A minibinder against Sutterella dihydroneopterin aldolase

The target is dihydroneopterin aldolase from Sutterella, an enzyme of folate biosynthesis. Its sequence, which may cover just one domain, is: MSTLPSPESLRFSCRRIFLKNLRLTCRIGAYETERSASQSVVFNADIWVRFSASSSQRDALEDVLNYDLAVEIFREESSRGHIDLQETLVDRIAERLSNLPGVELIRISSEKTEAYDDADAIGVEVWRSGSPLLT

The starting design is a helical minibinder of 70 residues: SAEERMKLYPPEQLLRMARADIAILENAIKEITKEIENGAEGESRSELEFMRAKFTRELAYLRKLERKLQ

Predicted structure:
Amino acid sequence: MSTLPSPESLRFSCRRIFLKNLRLTCRIGAYETERSASQSVVFNADIWVRFSASSSQRDALEDVLNYDLAVEIFREESSRGHIDLQETLVDRIAERLSNLPGVELIRISSEKTEAYDDADAIGVEVWRSGSPLLT
Amino acid sequence: SAEERMKLYPPEQLLRMARADIAILENAIKEITKEIENGAEGESRSELEFMRAKFTRELAYLRKLERKLQ
């Protein structure tokens, strides 16, 4: 039986790392007017990392998840080329984040803030389990 | 796969990682058991029991790995 762990159950084994309102320029959208220009997309994420891969005991950078690497995954996937769907972009990012060492659970959202005059944003959110490092 | 990821590390680093995970999982199982004993019910209890079982299996694997690497 395959289920996603809940954040509640991970509090005993994981540290939550979060990314708030990362704004990136993306070539995204299925409409013709979107294919010729880039748009601003805002990302939010939570990453639950097992304490064995995110330890503060030695106050050492190599003992924790590399935040720069996580942010760079967003940057690389956002700049790879034109993508029709927010779902595609978010799924690609989630897959790569899930392979970072010690990641147990990921929540990622993206939002387009200029798609509709009468809405603040439209976006997608995904949850993915990670790939345990040793197990 | 875990086997493929493990090839990326020297045996001494794998041993340290296994020992750290063992300690984390031992504590997690202890805390989950306390929550269940403190009266968790319904869906919350079911989730805690699932995670305890999962961690228990992982702990057994990690102890085997630790013995192999020592």
């Amino acid at each position: 039986m395959s289920t996603l762990p809940s954040p509640e159950s991970l509090r005993f084994s994981c540290r939550r790392i979060f990314l708030k309102n990362l704004r990136l320029t993306c070539r995204i959208g299925a409409y013709e007017t979107e294919r010729s220009a880039s748009q601003s997309v805002v990302f939010n994420a939570d990453i639950w990392v097992r304490f064995s891969a995110s330890s503060s005991q030695r106050d050492a950078l190599e003992d924790v998840l590399n935040y720069d690497l996580a942010v760079e995954i967003f940057r690389e996937e956002s700049s790879r080329g034109h993508i029709d769907l927010q779902e595609t972009l978010v799924d690609r990012i989630a897959e790569r984040l899930s392979n970072l060492p010690g990641v147990e659970l990921i929540r990622i959202s993206s939002e387009k803030t200029e798609a509709y005059d009468d809405a603040d944003a439209i976006g997608v959110e995904v949850w993915r389990s990670g790939s345990p490092l040793l197990t | 796969s875990a086997e493929e990821r493990m090839k990326l590390y020297p045996p001494e680093q794998l041993l340290r990682m296994a020992r750290a995970d063992i300690a984390i999982l031992e504590n997690a199982i202890k805390e989950i058991t306390k929550e269940i004993e403190n009266g968790a019910e319904g869906e919350s209890r079911s989730e805690l029991e699932f995670m305890r079982a999962k961690f228990t299996r992982e702990l057994a694997y990690l102890r085997k790995l630790e013995r192999k690497l020592q």

The site draws on several parts of the target chain. These are the N-terminal stretch from Ser2 to Ser13, the segment from Arg50 to Ser52, Asn99 and Glu104, and the C-terminal loop from Ser131 to Thr135. The binder meets it mainly with helices 2 and 3, while helix 1 reaches the C-terminal loop.

All structures and binding outcomes here come from computation, not measurement. Each candidate is made from the best design so far, called the parent, and is compared with it.

Mutating alanine 20 to valine in helix 2 yields a binder predicted to grip the target about as firmly as the parent. Ala20 rests against the target's Ser52. The larger, branched valine cannot be placed with confidence, so it is unclear how it is accommodated. The parent keeps its alanine.

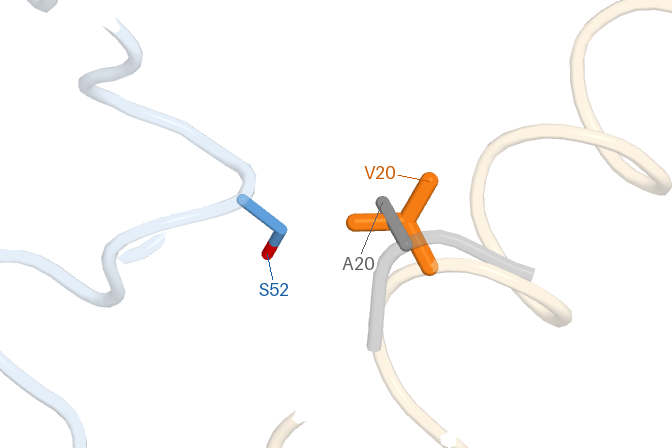
Alanine 20 to valine beside target Ser52, with the old side chain in gray, the new one in orange and the target in blue. In every panel, a dashed line is a polar contact in that particular model; some don't hold up in repeat predictions, and the text doesn't count them.

With glutamate 47 to aspartate in helix 3, predicted binding goes up. The mutation keeps the negative charge and shortens the side chain by one carbon. Both residues only graze the target's Ser6, so the contacts do not explain the gain. This candidate becomes the parent.

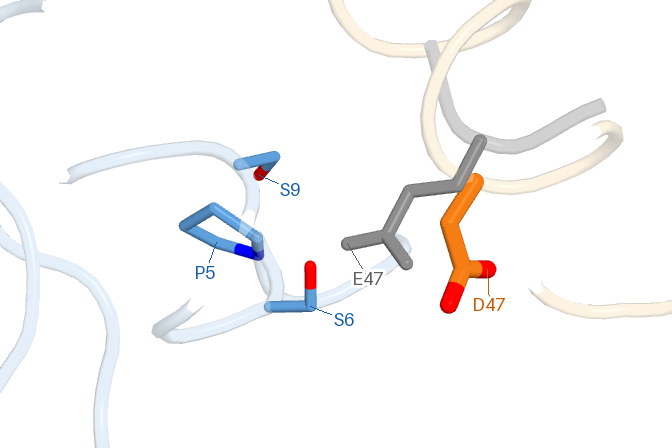
Glutamate 47 to aspartate, with target Pro5, Ser6 and Ser9.

Against the parent, glutamate 58 to asparagine in helix 3 is predicted to make a poorer binder. Glu58 forms a salt bridge with the target's Arg50. Asparagine is shorter and uncharged, so losing that pairing is the likely cost, although the new side chain's position is uncertain. Glu58 stays.

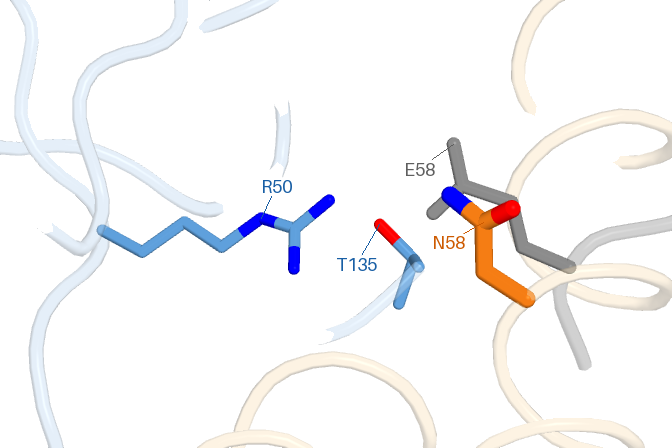
Glutamate 58 to asparagine, with target Arg50 and Thr135.

Changing phenylalanine 55 to tyrosine in helix 3 gives a binder expected to hold the target more firmly. Phenylalanine makes only glancing contact with the target's Ser9, Ser13 and Arg50. Tyrosine lies against the target's Ser13 and Glu104 and hydrogen bonds to both, while the binder's Leu25 comes into contact with target Arg50. The added hydroxyl probably suits this polar patch because it can both donate and accept hydrogen bonds. Tyr55 is carried forward.

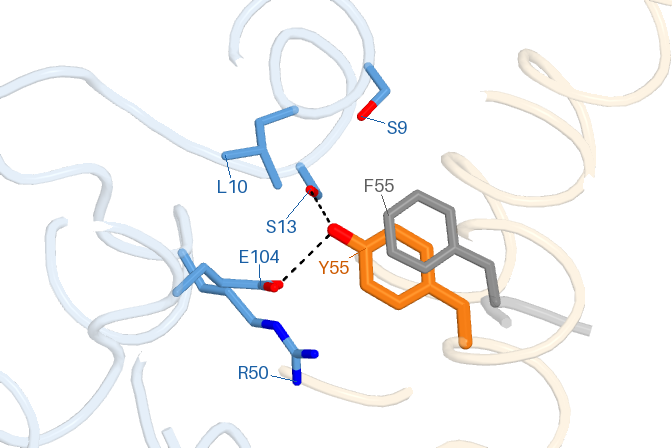
Phenylalanine 55 to tyrosine, with target Ser9, Leu10, Ser13, Arg50 and Glu104.

When alanine 18 to isoleucine is combined with isoleucine 32 to valine, both in helix 2, computed binding falls sharply. Position 18 skims the target's Leu134 before and after, and position 32 stays against the target's Phe12. Elsewhere, the binder's Tyr55 loses its hydrogen bond and its packing with target Glu104. That loss may contribute, but neither mutation is tested alone, so the drop cannot be assigned to either. Both are discarded.

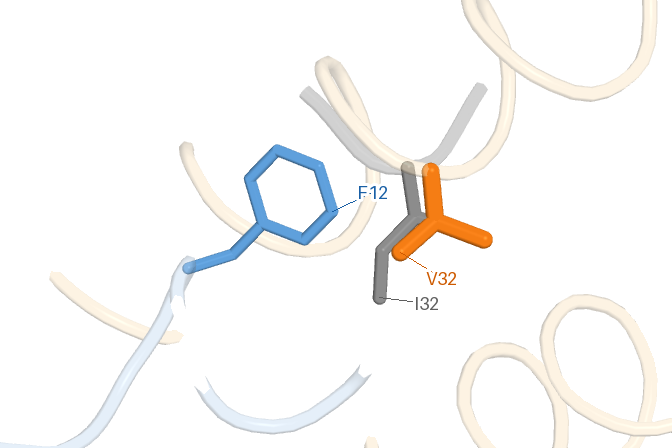
Isoleucine 32 to valine, with target Phe12.

Tyrosine 61 to alanine in helix 3 is predicted to make a better binder than the parent. Although Tyr61 touches the C-terminal loop in the starting design, it has no lasting contact with the target in this parent. Alanine fits against the target's Thr135. The binder's Lys54 and Glu58 also cease to sit near like charges, the target's Arg50 and Glu104 respectively, though Lys54 gives up a salt bridge with Glu104. Removing the bulky ring may let the helix settle more comfortably. Ala61 joins the parent.

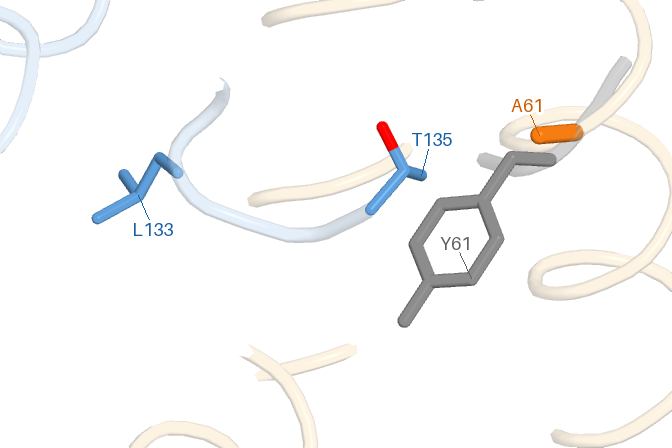
Tyrosine 61 to alanine, with target Leu133 and Thr135.

Leucine 65 to valine, toward the end of helix 3, yields a modelled grip about as firm as the parent's. Leucine leans on the target's Leu134, which the shorter valine hardly reaches. This suggests that the contact contributes little by itself. Leu65 is retained.

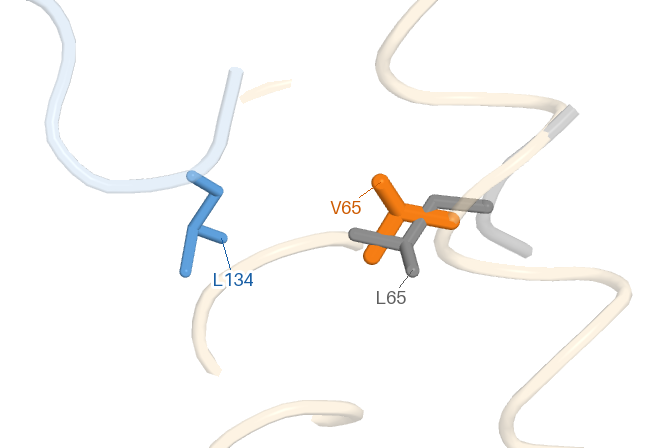
Leucine 65 to valine, with target Leu134.

With isoleucine 24 to valine and isoleucine 32 to methionine together in helix 2, predicted binding rises. The smaller valine keeps isoleucine's contacts with the target's Ser13, Arg50, Phe51 and Ser52, and methionine keeps the contact with target Phe12. The binder's Asp21 gains packing against target Ser52, while its Leu48 loses contact with target Ser9. Flexible methionine often fits well against aromatic rings, but the contacts do not show which mutation is responsible. Both are carried forward.

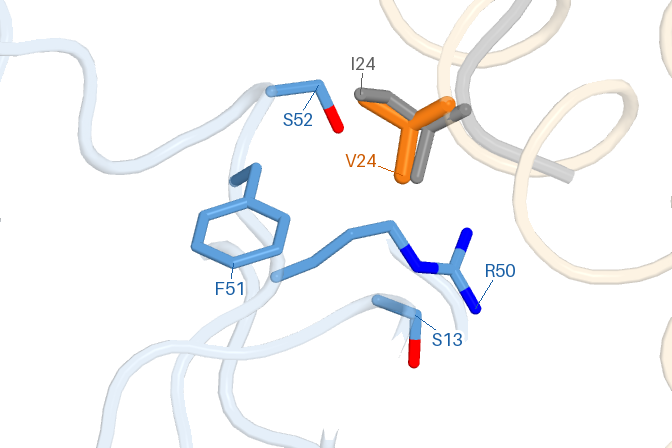
Isoleucine 24 to valine, with target Ser13, Arg50, Phe51 and Ser52.

Glutamate 31 to alanine in helix 2 is predicted to leave binding essentially unchanged. Both side chains sit against the target's Phe12, which suggests that this contact needs only the part nearest the backbone. A salt bridge also appears between binder Lys54 and target Glu104, with no net benefit. The parent keeps Glu31.

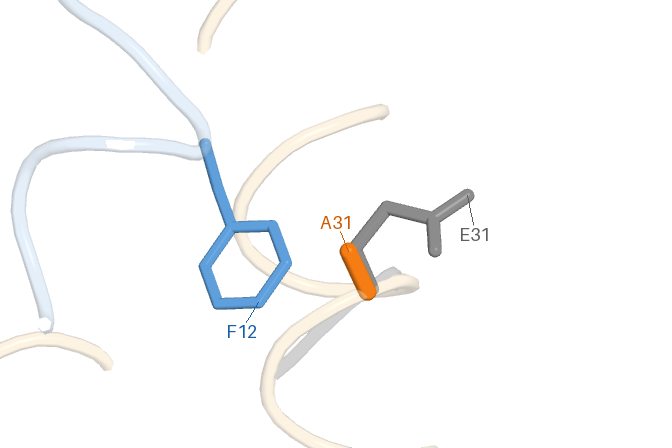
Glutamate 31 to alanine, with target Phe12.

Mutating tyrosine 55 to leucine gives a binder expected to hold the target less firmly. Leucine cannot make tyrosine's hydrogen bonds to the target's Ser13 and Glu104, and it merely brushes Ser13 and Arg50. A new contact between binder Ala28 and target Ser13 does not make up the difference. As with phenylalanine, a purely hydrophobic side chain seems to leave this polar patch unused. Tyr55 stays.

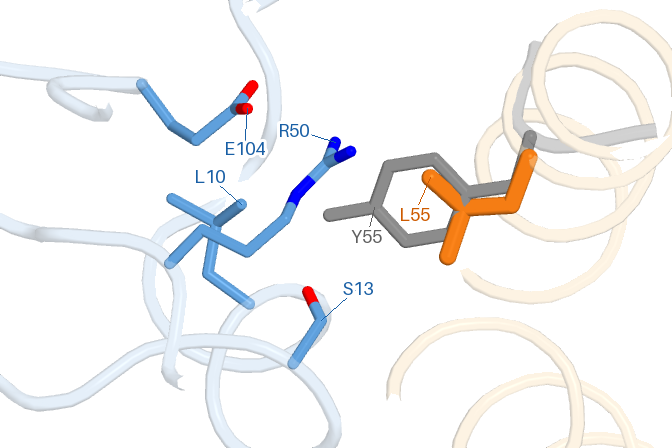
Tyrosine 55 to leucine, with target Leu10, Ser13, Arg50 and Glu104.

For phenylalanine 50 to leucine in helix 3, computed binding stays about level. The binder's Phe50 lies against Thr3 in the target's N-terminal loop, whereas leucine finds no stable partner. Binder Lys54 gains a salt bridge with target Glu104. Either the ring's contact is worth little or the bridge offsets its loss. The mutation is not kept.

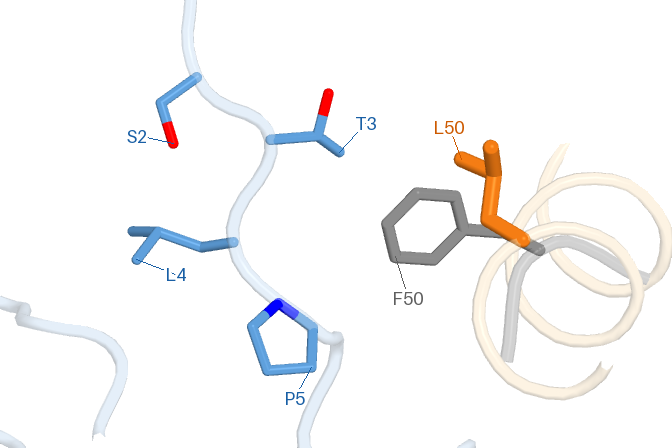
Phenylalanine 50 to leucine, with target Ser2, Thr3, Leu4 and Pro5.

Glutamate 31 to methionine in helix 2, paired with leucine 48 to lysine in helix 3, is predicted to leave the binder about as good as the parent. Methionine preserves the contact with target Phe12. Leu48 only just reaches that same ring, whereas lysine forms a salt bridge with target Glu8 but also sits near the positive target Arg11. The binder's Ser44 gains a hydrogen bond to Glu8, and its Glu35 ends up near that residue's like charge. The new attractions and repulsions may cancel, and neither mutation is adopted.

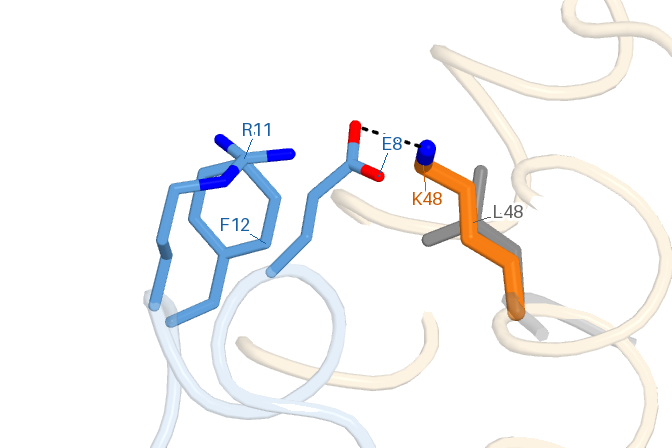
Leucine 48 to lysine, with target Glu8, Arg11 and Phe12.

Phenylalanine 50 to asparagine yields a binder modelled to grip about as firmly as the parent. Like leucine, the small polar side chain loses the contact with target Thr3, and binder Lys54 again pairs with target Glu104. Position 50 therefore seems not to require a hydrophobic residue. Phe50 remains.

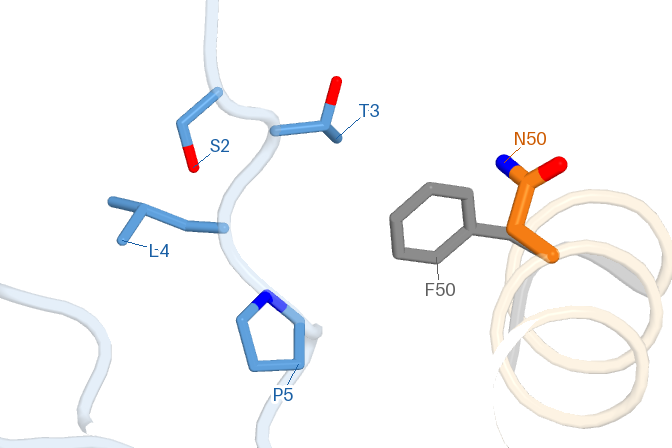
Phenylalanine 50 to asparagine, with target Ser2, Thr3, Leu4 and Pro5.

With alanine 2 to valine, at the start of helix 1, predicted binding shows no clear movement. Alanine lightly touches the target's Pro132 and Leu133, while valine settles against its Leu134 and Thr135. Chain ends are often mobile, which may be why extra packing between them brings no evident benefit. The parent keeps Ala2.

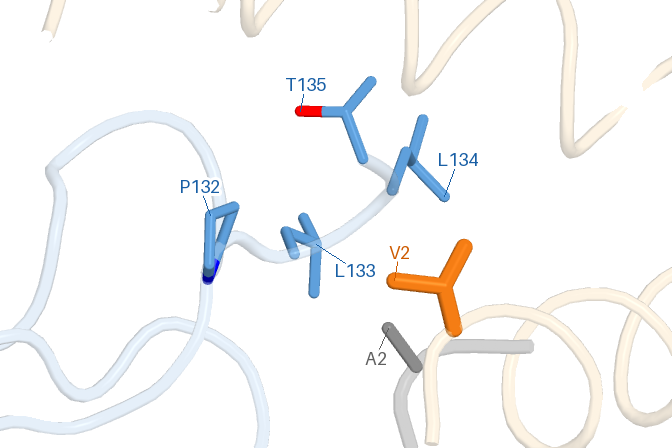
Alanine 2 to valine, with target Pro132, Leu133, Leu134 and Thr135.

Against the parent, valine 24 to lysine in helix 2 is predicted to make a far poorer binder. Valine nestles among the target's Ser13, Arg50, Phe51 and Ser52, and lysine keeps only Phe51 and Ser52. The binder's Glu35 also loses its packing on target Phe12. The target's Glu104 gains a salt bridge with binder Lys54 but has the like charge of binder Glu58 nearby. A long, positive side chain probably fits badly in a snug spot bordered by an arginine. Val24 stays.

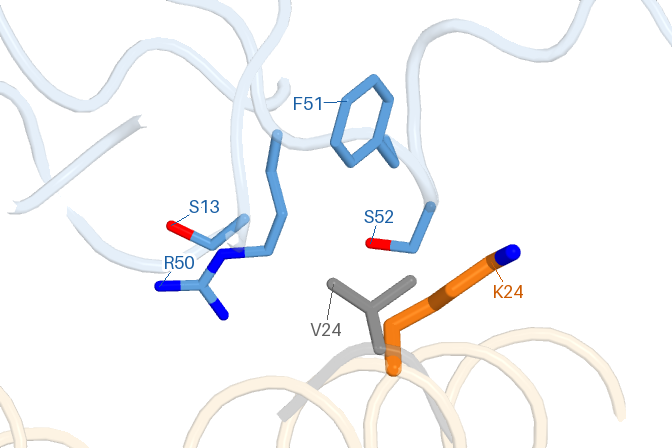
Valine 24 to lysine, with target Ser13, Arg50, Phe51 and Ser52.

Isoleucine 36 to leucine in helix 2, together with phenylalanine 50 to tyrosine in helix 3, gives an expected grip much like the parent's. Neither residue at position 36 engages the target consistently. Tyr50 keeps the ring against target Thr3 and adds a hydrogen bond to its backbone. The binder's Arg5 and Asp21 gain contacts with the target's Pro101 and Leu133, respectively. The lack of a gain is consistent with the tolerance already seen at position 50. Neither mutation is kept.

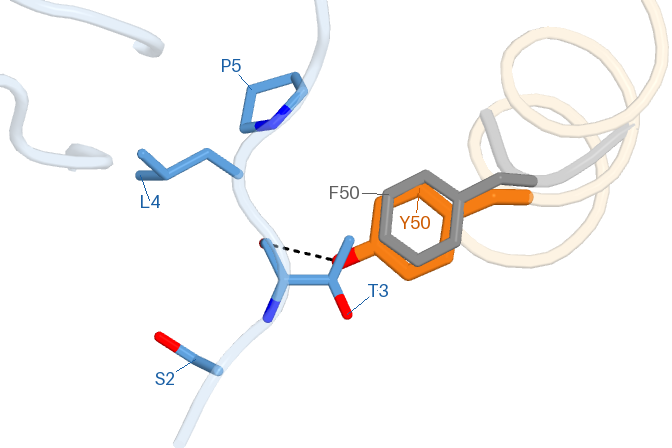
Phenylalanine 50 to tyrosine, with target Ser2, Thr3, Leu4 and Pro5.

The best design overall carries isoleucine 24 to valine, isoleucine 32 to methionine, glutamate 47 to aspartate, phenylalanine 55 to tyrosine and tyrosine 61 to alanine. It is predicted to bind far better than the starting design, and its interface is modelled with confidence. Its sequence is: SAEERMKLYPPEQLLRMARADIAVLENAIKEMTKEIENGAEGESRSDLEFMRAKYTRELAALRKLERKLQ

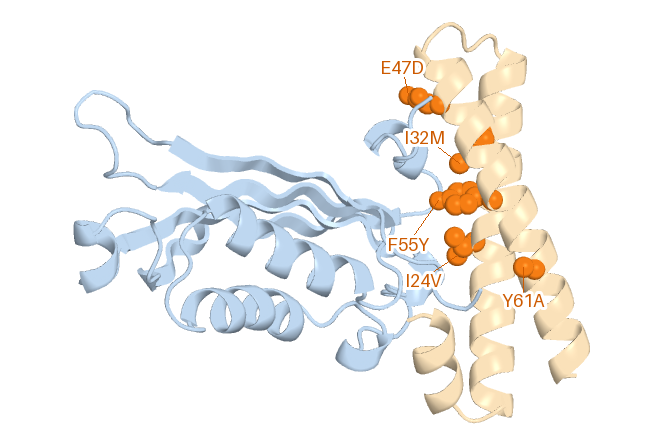
The whole final complex, with the target in pale blue, the binder in pale orange and the side chains that differ from the start as orange spheres.

The predictions favor a binder built around the target's Ser13, Arg50, Ser52 and Glu104. On the binder, this means a compact hydrophobic residue at 24, a tyrosine at 55 to hydrogen bond with Ser13 and Glu104, and a glutamate at 58 to pair with Arg50. The binder's Asp21 and Leu25 also engage Arg50 in the model, though neither is varied.

Around that center, the favored design covers the target's Phe12 with Ala28, Glu31, Met32 and Glu35, the last also pairing with target Arg11. Binder Met51 rests on the target's Pro5 and Ser9. The shorter acid is preferred at 47, where it hydrogen bonds to target Ser6 in the final model. The target's Leu134 and Thr135 are met by the nonpolar Met6, Met17, Leu62 and Leu65, along with a small residue at 61.

The predictions argue against lysine at 24, a purely hydrophobic residue at 55, asparagine in place of the acid at 58, a bulky tyrosine at 61, and the combination of isoleucine at 18 with valine at 32. Binder positions 2, 20, 31, 36, 48, 50 and 65 tolerate the mutations tried, and added contacts there do not by themselves improve predicted binding.